The binder covered a surface of the target where largely hydrophobic strands lie beside a short helix and its adjoining loops. The target was a chemotaxis phosphatase CheX-like domain-containing protein from Pseudomonadota, and the binder was a 92-residue helical minibinder. Every structure and binding outcome reported here was predicted by computation rather than measured.

Target sequence: MIISPNARDSLERMAVQGLRDAFARPDGGLPDVARVDDPGQGAGSHMVVLMIVSNHLRLVMALHVPDTAASRAYFVPQGLPAGTAAERDRVFRDALSERGNMCCGMVNRALGRFFRHTGMSTPHTIDSRSGPHLRALPHQHLAHFELAAGDAVIVRASLCVDAHEPLDFDWHDEAPAETAGELELF

Starting binder: GAKEILDVLGAALKKLLGFDEQEVETVQVLFMLMVWSADTIDDALNAVIKVYREAGQNDMADKVESSKDELVKVLGEHPEKYQALKDKYVRN

Here is the predicted structure of the unmutated complex.
């Protein structure tokens, strides 16, 4: 395999941590991020696409947000004037793009521990009807995740990684107390 | 720089194929994603067409394919803009 089990699991942990960082809310709590087999069929929703590249890999993340009352309530600030439907939709898309940028910024930083030069695209928000293209992209690894609040799915994300040479590395999210103590010994 | 070639592509898609903004954005994203592994503009556009076909969107694939040679010509008039995109997103 060109992507080792350790690298595969590390890439998935990076993606999960990016999602947790991007969709954390101080007072609303954070639903758990779970791996799923299939991104679902979120018709009429938005997809935010970002790409991170290096000499060794292309990593694509796509964030699918169902266009539901729950999703809009989660992302659109409460108490704003109603505005036109077009204005509300633009606010929703901008919020998704910002969350995608936060998610992939974290992943990009994590990759920087192992790859010398990475580049991250700006967010591209497109209609979710383009979602089937992710399975058709060249890839060595494809994984899907779900973020839910109670019974409502808020975000479905896809991680699509292609590599032109063997990848083998081991990444874990930062452990708060024990890691800090170990660093102080030096 | 790198975004400029996507703008050239978008304008050509509107002019040659009558694509709306959503269709243009989709093709621009797919083209950007394919540049990493494509040697030429023609290869990148062929990869975009293949993605549409594998996704079952044959009407879109047919539309892009019908104008591919003209799209290659139009984009090829801006080699520095294409190179800027390759330099940003191509493995070297």

Binder helix 2 made most of the contacts, with others from helices 3 and 5 and nearby loops. Each variant was compared with its parent, the best design up to that point.

The first variant, L33D, changed a helix 2 leucine that lay against target M51 and L137 and made a backbone hydrogen bond to R58. Its predicted binding was far weaker than the parent's. No reliable placement on the target emerged, probably because burying a carboxylate among nonpolar side chains is costly.

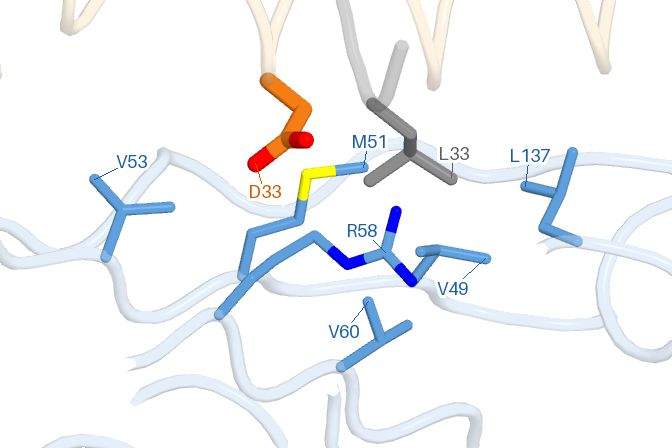
L33D is shown with the old side chain in gray, the new one in orange, and target residues including M51, R58 and L137 in blue. Here and below, any dashes link polar atoms that lie close in one sampled model; the description keeps to bonds found in a majority of the models.

W36M replaced the helix 2 tryptophan that touched target V53, L57, R58, D162, A163 and H164. The modelled interface was likely worse than the parent's. The binder's position was uncertain, and a flexible methionine presumably could not cover the area of a broad indole ring.

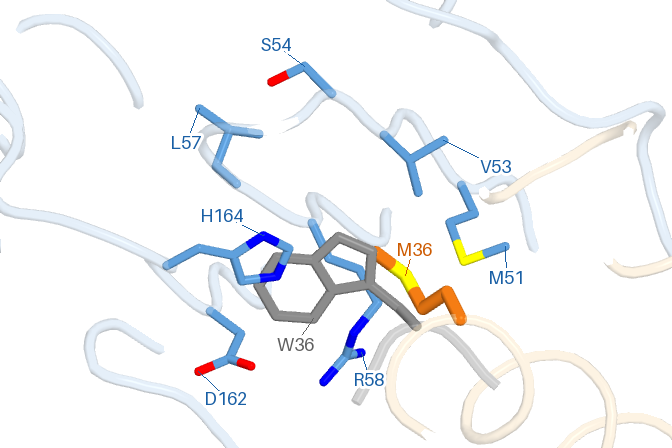
W36M is shown with target residues including V53, L57, R58 and H164.

W36R put arginine in place of the same tryptophan, beside target V53 and R58. With this change, the complex was expected to form far less readily. No dependable contacts could be assigned, but the change may have both removed nonpolar packing and set a positive charge against target R58.

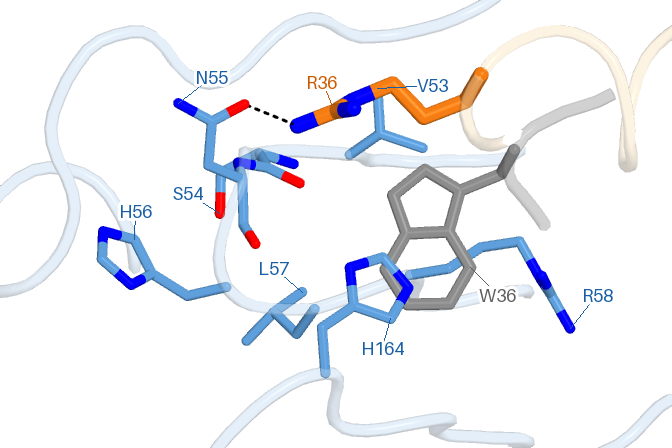
W36R is shown with target V53 through R58 and H164.

L33F introduced an aromatic ring where leucine met target M51 and L137. Binding was computed to be much weaker than the parent's. The variant found no convincing bound arrangement, suggesting that hydrophobicity was insufficient and that a rigid ring fitted poorly.

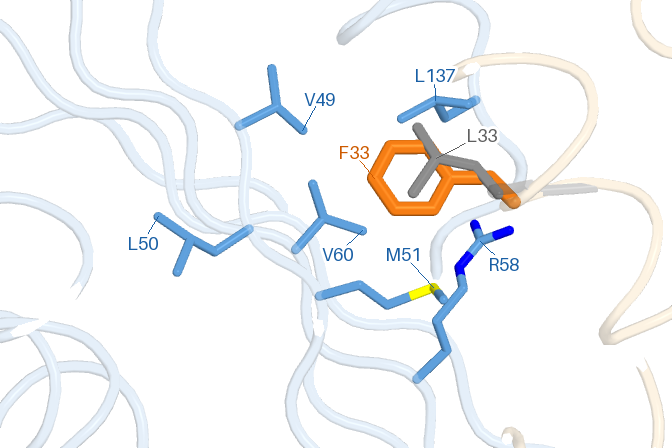
L33F is laid onto the parent's pose, near target M51, R58, V60 and L137.

Q57S shortened a binder loop residue that had hydrogen-bonded to the backbone of target R129. The predicted interface was far better than the parent's, and the change was carried forward. Binder S57 hydrogen-bonded to target H133 instead, while binder V51 gained contact with target L137. The smaller side chain may have let helix 3 settle more closely against the target.

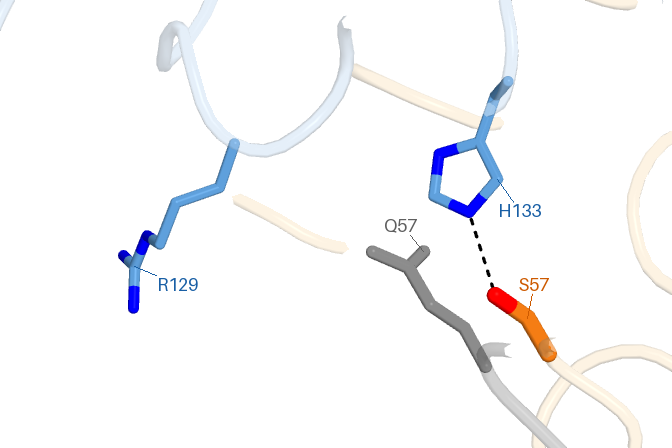
Q57S is shown with target R129 and H133.

L33M replaced a leucine that, in the new parent, touched target M51, V60 and L137. The complex was expected to form about as readily as before, so the parent was kept. Methionine retained these contacts and reached target V49 and L134, but binder V29 lost contact with V49. The flexible chain apparently fitted, redistributing the packing without a net gain.

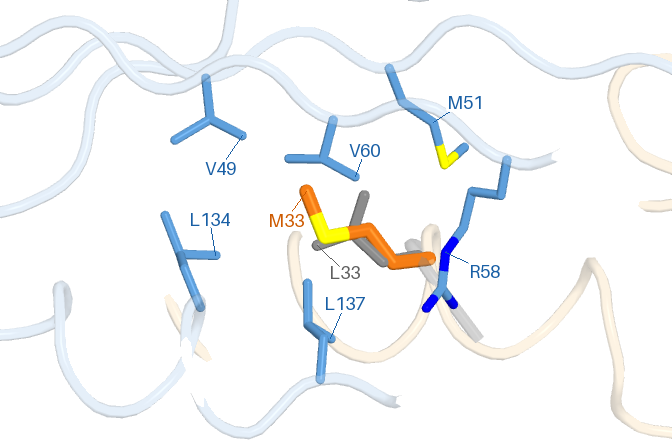
L33M is shown with target V49, M51, R58, V60, L134 and L137.

V29S changed the helix 2 valine that rested on target V49, H124 and I126. Predicted binding fell far below that of the parent. The binder could not be placed with confidence, and the small, polar serine probably left this nonpolar strand surface poorly covered.

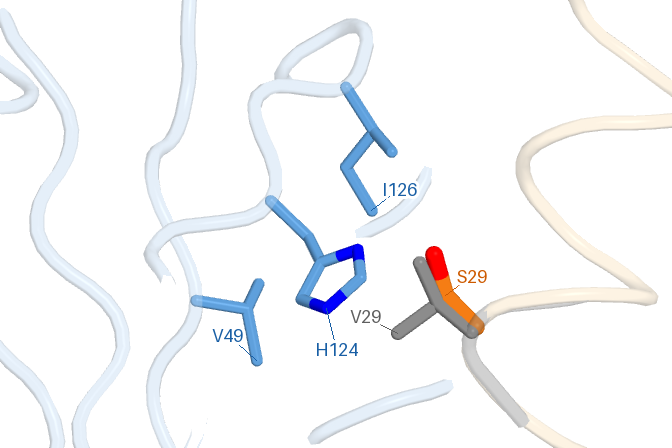
V29S is laid onto the parent's pose, beside target V49, H124 and I126.

W36A/S57Q removed the tryptophan spanning target V53, L57, R58 and D162 through H164, along with the serine bonded to target H133. The computed interface was much worse than the parent's. Binder A36 reached only target M51 and V53, and Q57 touched H133 without the hydrogen bond. Target R58 bonded to binder S37 instead of the L33 backbone. Both changes plausibly contributed, given the earlier single changes, but their shares could not be separated.

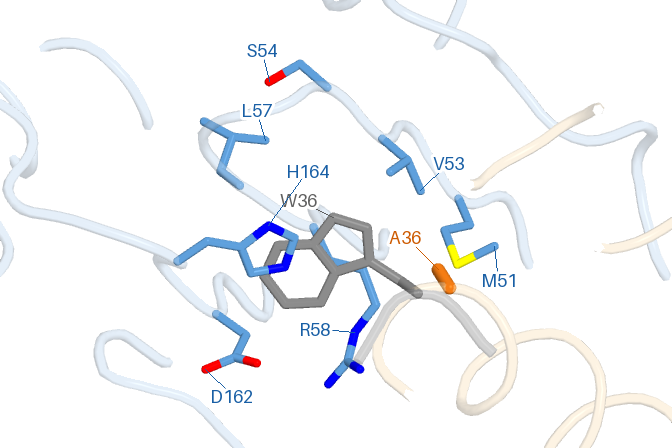
W36A is shown with target residues including M51, V53, R58 and H164.

L33Y/A55T altered the leucine against target M51, V60 and L137 and the helix 3 alanine against target P132 and H133. With both changes, the complex was predicted to form far less readily. Binder Y33 added a hydrogen bond to the backbone of target P138, and T55 one to H133. However, binder W36 lost target D162 and A163, and binder V51 lost target A136. Either larger residue may have displaced neighbouring packing, outweighing the new bonds.

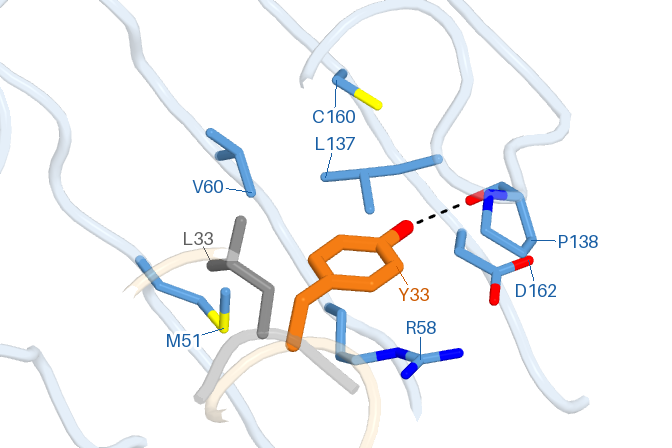
L33Y is shown with target residues including M51, R58, L137 and P138.

E54Y replaced a helix 3 glutamate that only grazed target A136. Modelled binding was on par with the parent's, and the change was not retained. Tyrosine rested against A136, but this small peripheral contact seemed to add little.

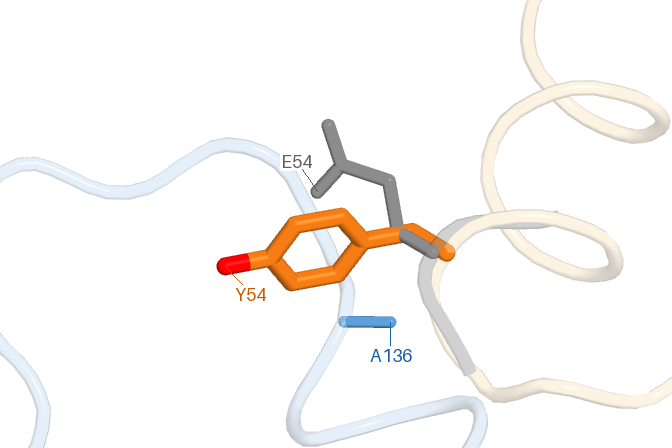
E54Y is shown with target A136.

A55M enlarged the alanine facing target P132 and H133. The interface was predicted to be far worse than the parent's. No trustworthy bound structure resulted, probably because helix 3 approached the target too closely here to admit a long side chain.

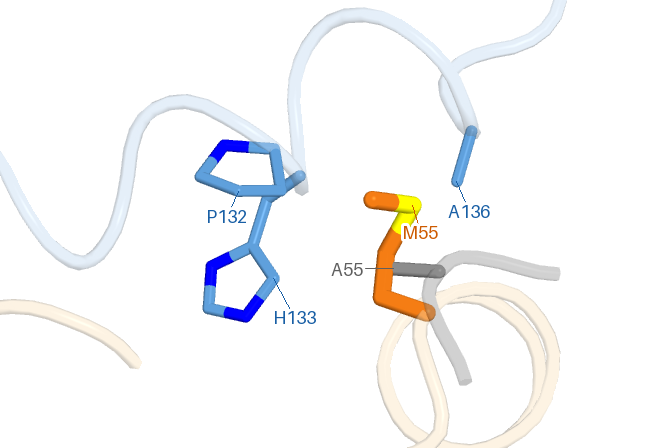
A55M is shown with target P132, H133 and A136.

L33H placed an imidazole where leucine contacted target M51, V60 and L137. The complex was expected to form much less readily. Histidine kept those neighbours, but the backbone hydrogen bond to target R58 disappeared, as did the bond from binder W36 to the backbone of target S54. Despite added contacts from binder E25 and L30, a polar ring appeared ill suited to this hydrophobic site.

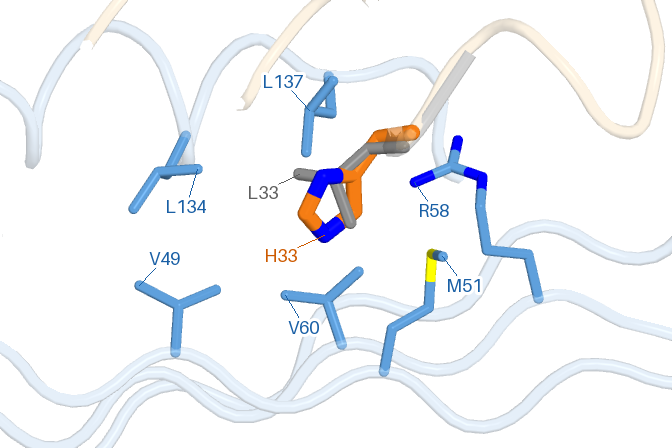
L33H is shown with target residues including M51, R58, V60 and L137.

E54K reversed the charge of the glutamate at the edge of target A136. Predicted binding was stronger than the parent's, and this variant became the parent. Lysine lay against A136, but so had tyrosine, so that contact alone did not explain the gain. The positive charge may have helped.

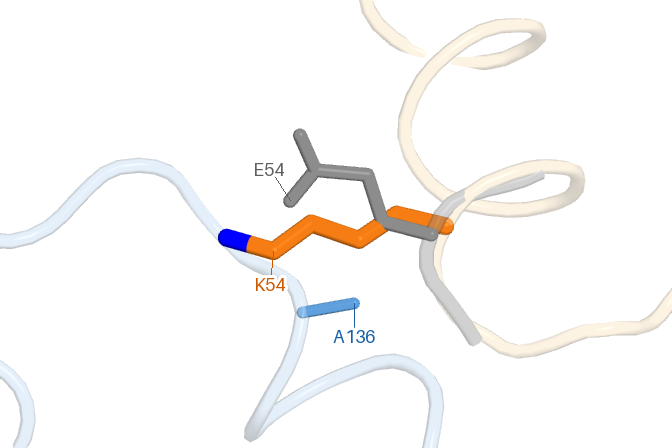
E54K is shown with target A136.

K3L changed a helix 1 lysine that had no persistent contact with the target. The computed interface was likely equal to the parent's, and the lysine was kept. Leucine also stayed clear of the target, consistent with a position outside the interface. Binder L33 lost target V60 and binder M34 lost target L137, at no evident cost.

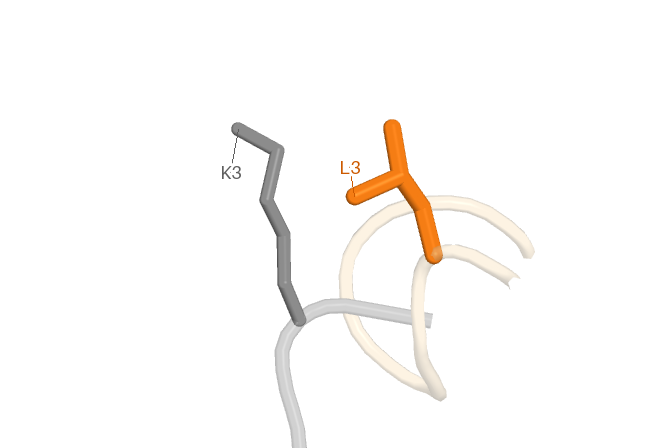
K3L is shown with the parent laid onto the new pose and no target residue near enough to draw.

L33I/V90G changed the leucine against target M51, V60 and L137, together with a loop valine that made no lasting target contact. The complex was predicted to form more readily, and both changes were kept. Binder I33 preserved the leucine's contacts and added packing against target R58, while G90 just brushed target N55. Binder R91 gained packing and a hydrogen bond with target H164, and the N92 backbone regained a bond to target N55. Isoleucine may have fitted better, or glycine may have freed the tail, but neither change was tested alone.

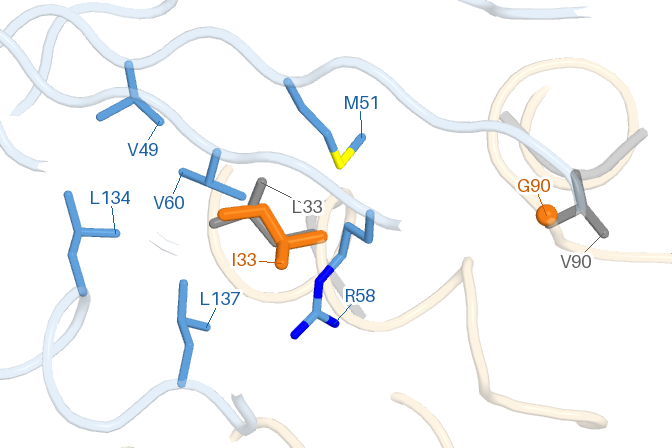
L33I/V90G is shown with target residues including M51, R58, V60 and L137.

The best design overall carried L33I/E54K/Q57S/V90G. It had a confidently modelled interface and was predicted to bind far better than the starting binder.

Final binder: GAKEILDVLGAALKKLLGFDEQEVETVQVLFMIMVWSADTIDDALNAVIKVYRKAGSNDMADKVESSKDELVKVLGEHPEKYQALKDKYGRN

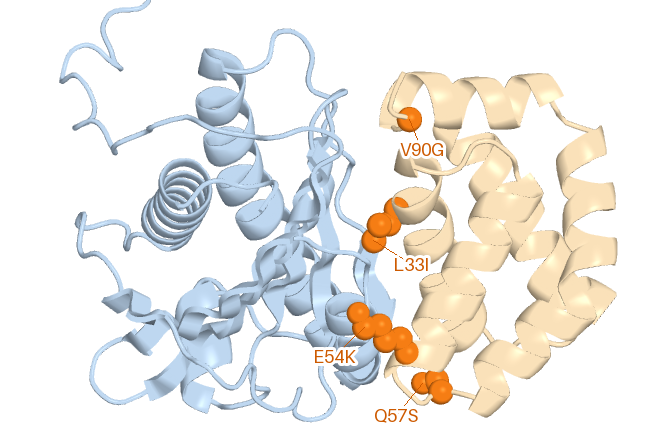
The final complex is shown with the target in pale blue, the binder in pale orange, and side chains that differ from the start as orange spheres.

Against this target, the predictions favored a hydrophobic helix 2 face on the strands, with valine at binder position 29, a non-aromatic hydrophobic residue at 33 (isoleucine, leucine or methionine) and tryptophan at 36. Beside target P132 and H133 they favored small residues, namely alanine at 55 and a hydrogen-bonding serine at 57. Lysine was preferred at 54, and glycine at 90 was supported only together with I33. Binder Q22 and T26 supplied hydrogen bonds, and M32 and Y89 further packing, although none was varied. The predictions argued against rings or aspartate at 33, serine at 29, replacement of W36, and added bulk at 55 or 57.